Interviewer: The target is the thiol reductase thioredoxin from a Candidatus Bathyarchaeota archaeon: MSDVLTVVDFWHERCPWCLMLDPVINELAEEYAGKIKFVKLNVLQSLGNRKLALSYGIMGTPTLVFFCAGRIVGQAVGFMPKENLKKILNDMLQRHRDCIEKSTPLEI

The starting antibody Fv, numbered sequentially along each chain, is: VH: QVQLQESGAGLVKPSETLSLTCGVAGGSIRGASWSWIRQPPGKGLEWIGEINFVGLTLYNPSLKSRVTISVDTSKSQFSLKLSSVTAADTAVYYCARMYSGFISDLYLGYWGQGTLVTVSS VL: DIQMTQSPSILSASVGDRVTITCRASQSIGYVLAWYQQKPGKAPTLVIYDASTLQSGVPSRFSGTESGTEFTLTISSLQPDDFATYYCQQGGSLPDTFGQGTKLEIK

Predicted complex (target, then binder):
């Protein structure tokens, strides 16, 4: 069980917007180390990855999907500047905290 | 209905630059990805490179130092320049509009008829 | 670069035959594979993309399958219009590469 917000980057090698987003993601991965887990999923690598992308309604790349304990808490489509993505990451961290609090019953 | 037509000199001297233009009709040149492919007589196909819908170019590494692909939207054309040609560059040259698979332009959906370029003194 | 090995190089068949052409990739390309048909003196035309999806206007007797790094093109009942050279193309790893071709001839 992971208590860390997970961001899955749905991408592929021939995606121009993905190539432009990669340096932005790399910088933010360093800034949010320990708070956010970044994972890349190549949508062209296998039919399994294609099926997974379809199940989340992915219709274009890049798409970032945000997970709390295996459940989606948010999604961001397309390229965006670092400042915009940072705002999204902070919002998703809040949603993740809310998700964890509601999903974990307290035992006394 | 996209229609593609290659044009340019059919004979090029060694060490000179091969220059071809692909005219695009029946569709927008903007917002699409375009490719060049060649086929030496009696042989198989070789991908030369592409220019994608945001204007970024990707070239076959075997040709990268000699190739330039560009788009002229005002003339609805895209072009190929291949510098320092030799007899090995003799081929039928095709232009193509790329075709979207599941999620991205990956395949060669619409081809021009091809034009033979012979490199000879 | 990824090598695409097509077999057979030449296939002789009769109208009505079921024929299969195979491409093997030297390493994983996912499902990013297309099949093209080329008739003498003409440009190639797209038949199948994403390994198994028929291009619009292509007869249903054409089909594609994949298993790991092996890809097949099958024509279930060969018609006179199907005699041509077939090429596979991978786009899973740059540069794009083609198989060497399979010439499908009348027997």
């Amino acid at each position: 069980m992971s208590d860390v917000l997970t961001v899955v980057d749905f991408w592929h090698e021939r995606c121009p917007w993905c190539l432009m987003l990669d340096p932005v993601i790399n910088e933010l991965a360093e800034e949010y180390a320990g708070k956010i887990k970044f994972v890349k999923l190549n949508v062209l690598q296998s039919l399994g990855n294609r099926k997974l992308a379809l199940s989340y309604g992915i219709m274009g790349t890049p798409t970032l999907v945000f997970f709390c304990a295996g459940r989606i808490v948010g999604q961001a489509v397309g390229f965006m500047p670092k400042e915009n993505l940072k705002k999204i990451l902070n919002d998703m961290l809040q949603r993740h905290r809310d998700c964890i609090e509601k999903s974990t019953p307290l035992e006394i | 209905q996209v229609q593609l037509q290659e044009s340019g000199a059919g004979l090029v001297k060694p060490s000179e630059t091969l220059s071809l233009t692909c005219g695009v009709a029946g569709g927008s040149i903007r917002g699409a990805s375009w490719s060049w492919i060649r086929q030496p007589p009696g042989k198989g196909l070789e991908w030369i490179g592409e220019i994608n819908f945001v204007g970024l170019t990707l070239y076959n590494p075997s040709l990268k130092s000699r190739v330039t692909i560009s788009v002229d939207t005002s003339k609805s054309q895209f072009s190929l320049k291949l510098s320092s040609v030799t007899a090995a560059d003799t081929a039928v040259y095709y232009c193509a509009r790329m075709y979207s698979g599941f999620i991205s332009d990956l395949y060669l959906g619409y081809w021009g008829q091809g034009t033979l370029v012979t490199v000879s003194s | 670069d990824i090598q695409m090995t097509q077999s057979p190089s030449i296939l002789s068949a009769s109208v009505g035959d079921r024929v299969t052409i195979t491409c093997r990739a030297s390493q994983s390309i996912g499902y990013v594979l297309a099949w093209y048909q080329q008739k003498p003196g003409k440009a190639p035309t797209l038949v199948i993309y994403d390994a198994s999806t028929l291009q619009s206007g292509v007869p249903s007797r054409f089909s594609g399958t994949e298993s790991g790094t092996e890809f097949t093109l099958t024509i279930s009942s060969l018609q006179p219009d199907d005699f041509a050279t077939y090429y596979c193309q991978q786009g899973g790893s740059l540069p794009d590469t083609f198989g060497q071709g399979t010439k499908l001839e009348i027997k």

Designer: All structures and outcomes here are computed predictions, not laboratory measurements.

Interviewer: The first mutant combines VH E50W and VH L106F. What do the old residues touch, and what happens?

Designer: VH Glu50 forms a salt bridge with target Arg14, and VH Leu106 packs against target Arg14 and Leu44. The mutant ranks worse, with no reliable pose. Lost charge pairing or added bulk could be responsible.

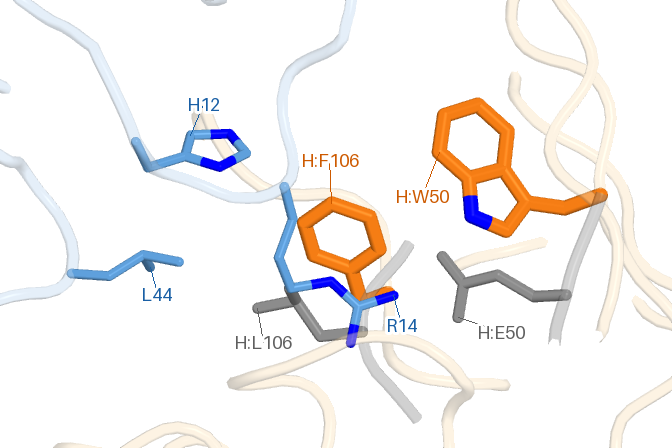
VH E50W and L106F beside target His12, Arg14 and Leu44, with old side chains gray, new ones orange and target residues blue. Only one of the repeated predictions is pictured each time, with dashes for its possible hydrogen bonds; only those that persist from model to model count as bonds in the text.

Interviewer: What about VH S104R, where the serine rests against target His12?

Designer: The modelled interaction gets weaker, and the new contacts are uncertain. In this sequence, arginine may be hard to accommodate near the positive target Arg14.

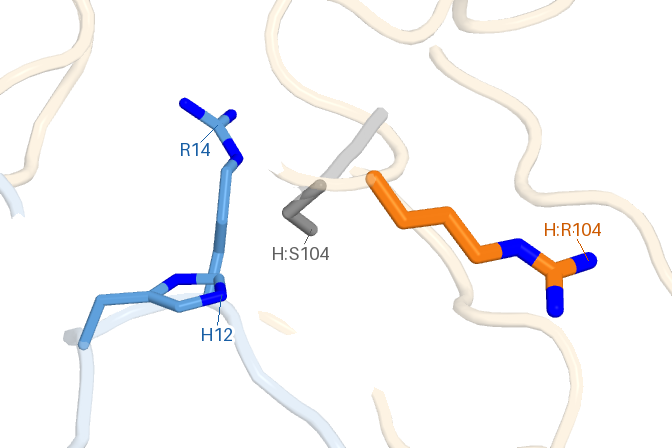
VH S104R near target His12 and Arg14.

Interviewer: And VL Y31V with VL D96N?

Designer: The tyrosine hydrogen-bonds to the target's Val43 backbone and lies against its Leu44, Ser46, Leu47 and Arg50, while the aspartate pairs with target Arg14. This ranks worse and lacks a dependable pose. Valine probably cannot cover the tyrosine's patch, though neither change is isolated.

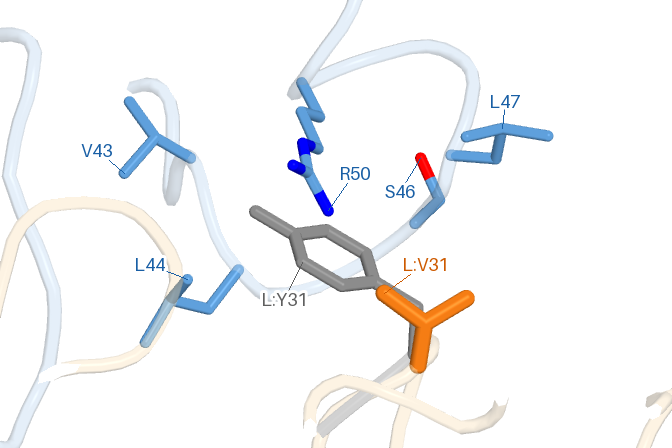
VL Y31V with target Val43, Leu44, Ser46, Leu47 and Arg50.

Interviewer: How does VH V54W fare with VL D96W?

Designer: The valine touches target Pro16 and Trp17, and the aspartate bridges to target Arg14. Replacing both weakens the modelled interaction. No clear placement emerges; perhaps the large rings crowd the interface.

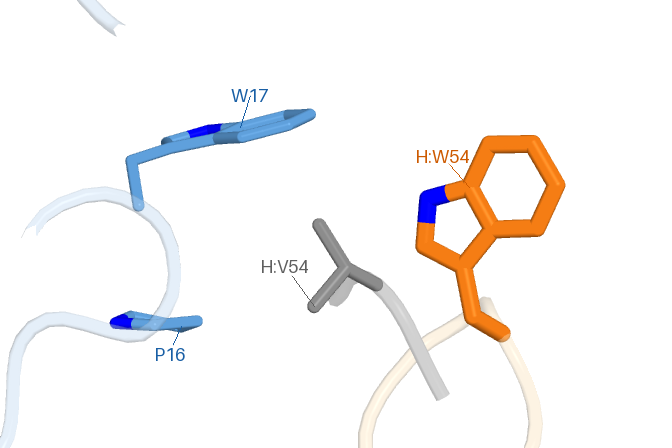
VH V54W laid onto the parent's pose, near target Pro16 and Trp17.

Interviewer: VL Val32 contacts target Leu44. What does VL V32Y do?

Designer: It ranks worse. The geometry is unresolved, but this single change suggests that the spot suits a compact hydrophobic side chain better than a large ring.

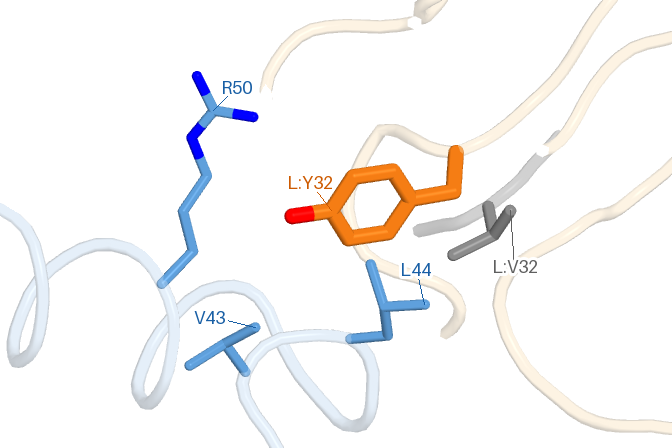
VL V32Y beside target Val43, Leu44 and Arg50.

Interviewer: What about VH I103V plus VL Y31N?

Designer: The isoleucine meets target Val43, Met59, Gly60 and Thr61, and the tyrosine covers the patch around target Leu47. The modelled interaction is weaker, with no trustworthy structure. Both side chains shrink, so lost packing is plausible.

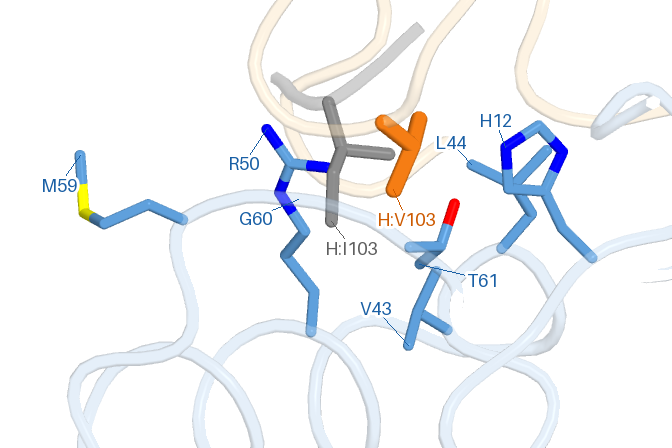
VH I103V near target Val43, Met59, Gly60 and Thr61.

Interviewer: And VH M98N with VL D96T?

Designer: The methionine only grazes target Arg14, the aspartate's salt-bridge partner. The pair ranks worse, so the starting design remains the parent sequence. Without a settled pose, the contacts cannot say which change matters.

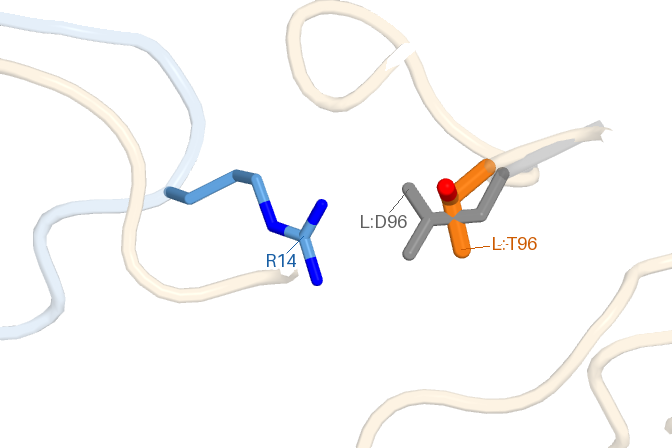
VL D96T laid onto the parent's pose, beside target Arg14.

Interviewer: VL Gly91 hardly reaches target Arg14. What comes of VL G91T?

Designer: The ranking is about level, and the change is not kept. Threonine does pack against that arginine, apparently with no net benefit.

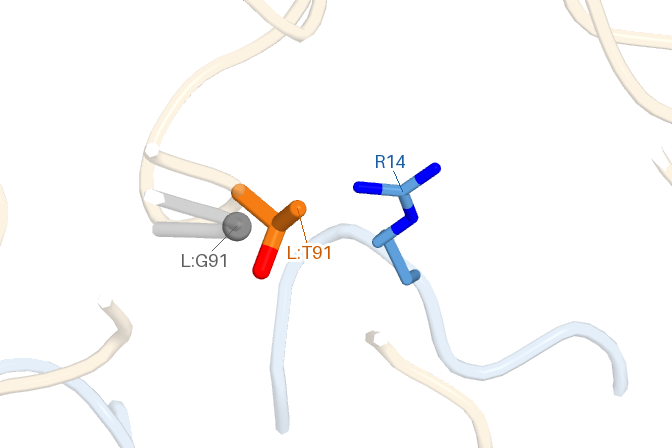
VL G91T beside target Arg14.

Interviewer: What happens with VH V54D and VL D96T?

Designer: These replace the valine on target Pro16 and Trp17 and the aspartate paired with target Arg14. The mutant ranks far better and becomes the parent sequence. Neither new residue holds a consistent target contact, and VH Ile103 loses target Thr61, so the contacts don't explain the gain. VL D96T ranks worse alongside VH M98N, which suggests that its partner change matters.

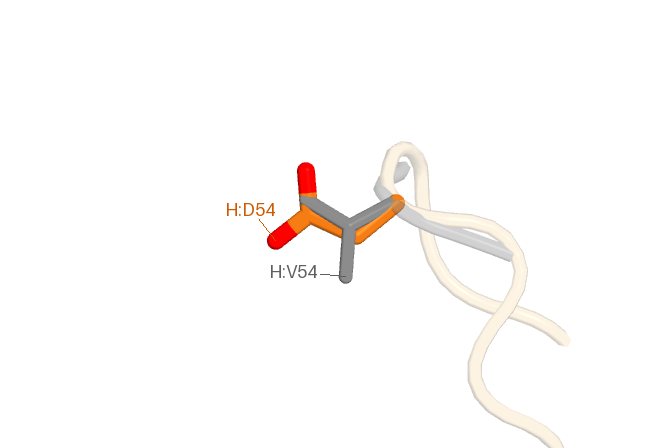
VH V54D with the old binder laid onto the new pose and no target residue close enough to draw.

Interviewer: From that parent sequence, what about VH L106Y and VL G91R?

Designer: The leucine sits against target Arg14 and Leu44, and the glycine now makes a backbone hydrogen bond to that arginine. The modelled interaction gets far weaker, with no convincing pose. Crowding or charge repulsion near target Arg14 could explain it.

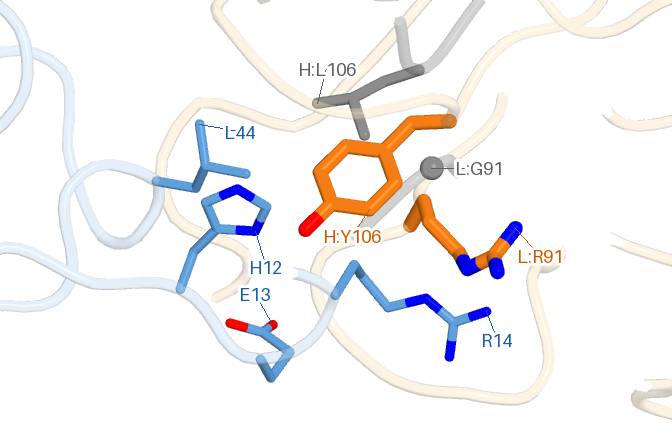
VH L106Y and VL G91R with target His12, Glu13, Arg14 and Leu44.

Interviewer: And VH F102L with VL G92N?

Designer: The phenylalanine covers target Val43, Arg50, Ala53 and Leu54, while the glycine brushes target Glu13 and Arg14. This ranks far worse. Leucine retains only target Arg50 and Leu54, and VH Ile103 loses target Met59. VL Asn92 and Ser93 gain hydrogen bonds to target Glu13, but these seemingly cannot offset the lost packing.

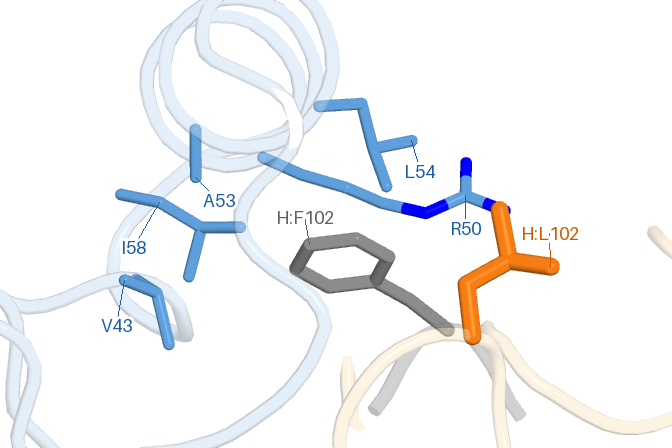
VH F102L among target Val43, Arg50, Ala53, Leu54 and Ile58.

Interviewer: How about VH S104R together with VL S93T?

Designer: Here VH Ser104 hydrogen-bonds to target His12, and VL Ser93 just skims target Arg14. The modelled interaction gets stronger, and both changes carry forward. VH Arg104 packs against target His12 and Arg14 and hydrogen-bonds to the latter's backbone, despite their like charges. VL Thr93 touches target Glu13, and VH Ile103 trades target Val43 for His12 and Ile58. Since VH S104R alone ranks worse in the starting design, its effect probably depends on the surrounding sequence.

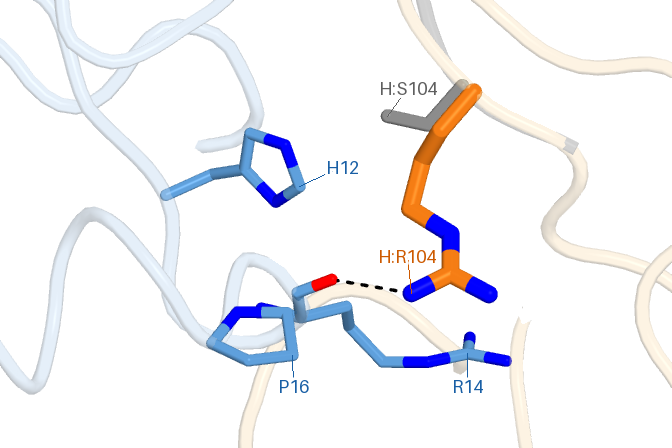
VH S104R near target His12, Arg14 and Pro16.

Interviewer: What follows from VL Y31M and VL G91Q?

Designer: The tyrosine still bonds to the target's Val43 backbone and covers the neighboring patch, and the glycine has its backbone bond to target Arg14. The mutant ranks far worse and cannot be placed reliably. Methionine lacks the ring and hydroxyl, and glutamine may be too long for its site.

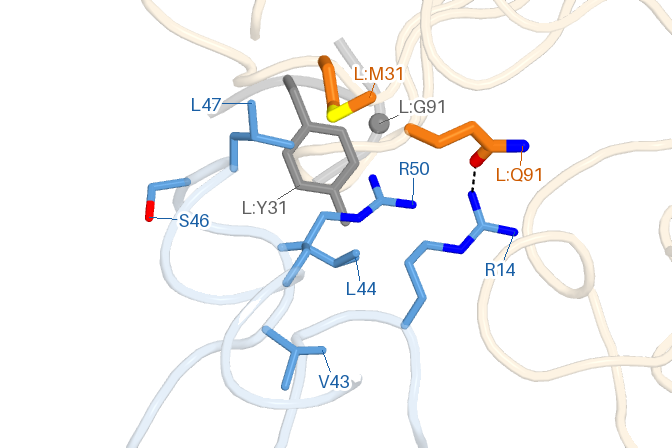
VL Y31M and G91Q with target Arg14, Val43, Leu44, Ser46, Leu47 and Arg50.

Interviewer: And VH L106Y with VL V32A?

Designer: Both old residues contact target Leu44, and the leucine also packs against target Arg14 and makes a backbone bond to it. The modelled interaction becomes much weaker, leaving the pose uncertain. Every mutant with an aromatic at VH 106 ranks worse, hinting at limited room, although each carries another change.

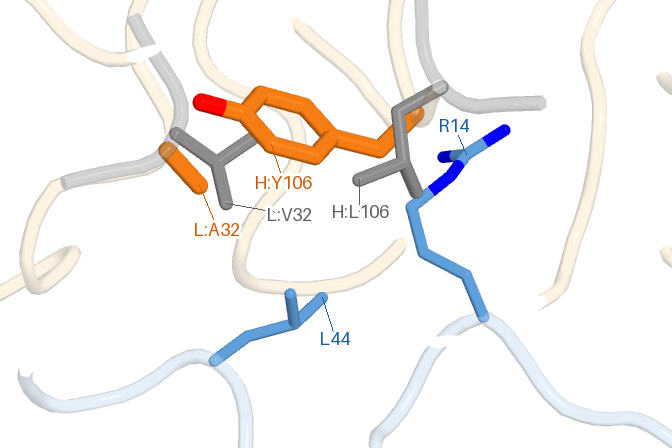
VH L106Y and VL V32A beside target Arg14 and Leu44.

Interviewer: VL Thr93 lies against target Glu13. What does VL T93H do?

Designer: It ranks better and joins the parent sequence. Histidine keeps that packing and adds hydrogen bonds to target Glu13 and Gln45, probably because its polar ring reaches farther. Elsewhere, VL Thr96 gains contact with target Arg14, and VH Ile103 loses target His12.

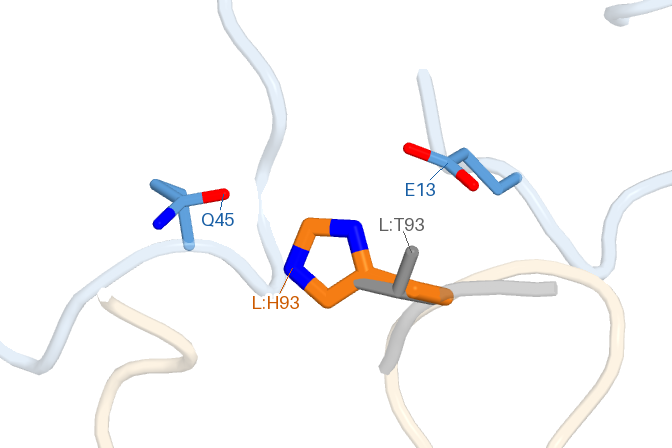
VL T93H near target Glu13 and Gln45.

Interviewer: What about VH L106Q with VL H93K?

Designer: The leucine contacts target Arg14 and Leu44, and the histidine bonds to target Glu13 and Gln45. The modelled interaction weakens. Yet glutamine keeps the leucine's contacts, and lysine forms a salt bridge with target Glu13 while bonding to Gln45. VH Phe102 also gains target Ile58 and Thr61, and VL Ser28 bonds to target Gln45. The contacts don't account for the drop, though burying a polar amide beside target Leu44 may be costly.

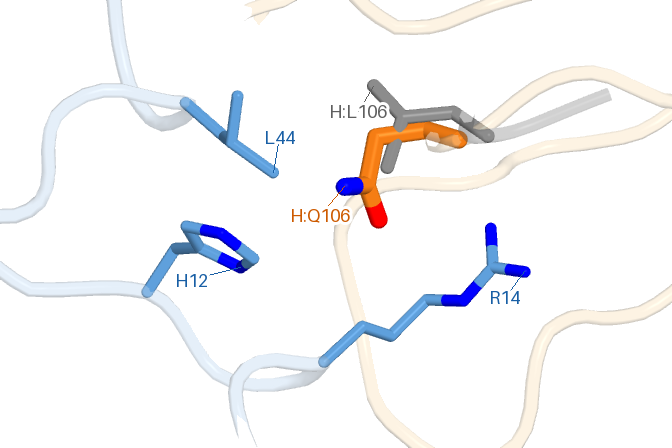
VH L106Q with target His12, Arg14 and Leu44.

Interviewer: And VH D54I with VL T96W?

Designer: In this parent sequence, the aspartate hydrogen-bonds to target Trp17 and the threonine touches target Arg14. The mutant ranks far worse, without a dependable pose. Isoleucine's side chain cannot hydrogen-bond, and tryptophan may crowd the arginine.

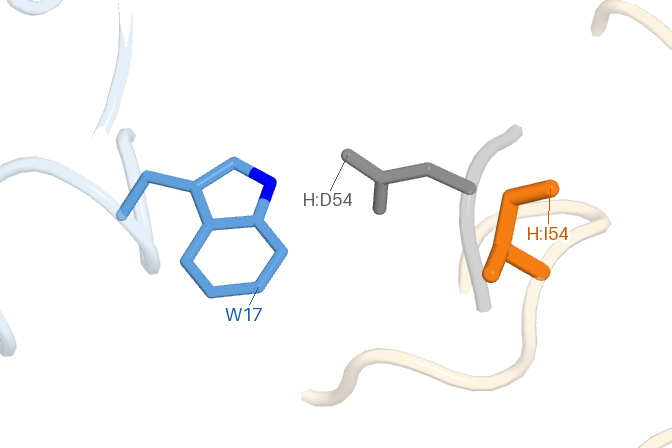
VH D54I laid onto the parent's pose, beside target Trp17.

Interviewer: Which design ranks best overall?

Designer: The one carrying VH V54D and S104R with VL S93H and D96T. It ranks far better than the start and has a confidently predicted interface: VH: QVQLQESGAGLVKPSETLSLTCGVAGGSIRGASWSWIRQPPGKGLEWIGEINFDGLTLYNPSLKSRVTISVDTSKSQFSLKLSSVTAADTAVYYCARMYSGFIRDLYLGYWGQGTLVTVSS VL: DIQMTQSPSILSASVGDRVTITCRASQSIGYVLAWYQQKPGKAPTLVIYDASTLQSGVPSRFSGTESGTEFTLTISSLQPDDFATYYCQQGGHLPTTFGQGTKLEIK

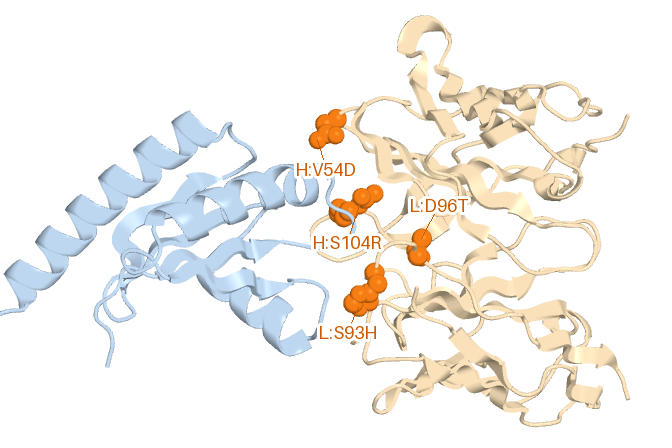
The final complex, with the target pale blue, the binder pale orange and side chains that differ from the start as orange spheres.

Interviewer: What does this target want from a binder?

Designer: The predictions favor surrounding target Arg14 with an acid at VH Glu50, an aliphatic side chain at VH Leu106, and small residues at VL Gly91 and Thr96. VH Arg104 also fits there, depending on context.

Around target Leu44 and Arg50, they favor keeping the aromatic VH Phe102 and VL Tyr31, the compact VL Val32, and VL Asp50 for a salt bridge. Hydrophobic VH Ile103 covers target Met59 and Gly60. Hydrogen bonds come from VL His93 to target Glu13 and Gln45, and from VH Asp54 to target Trp17.

They disfavor tyrosine at VL 32 and, on the evidence of paired changes only, aromatics at VH 106, tryptophan at VL 96, long side chains at VL 91, and losing the rings at VH 102 or VL 31.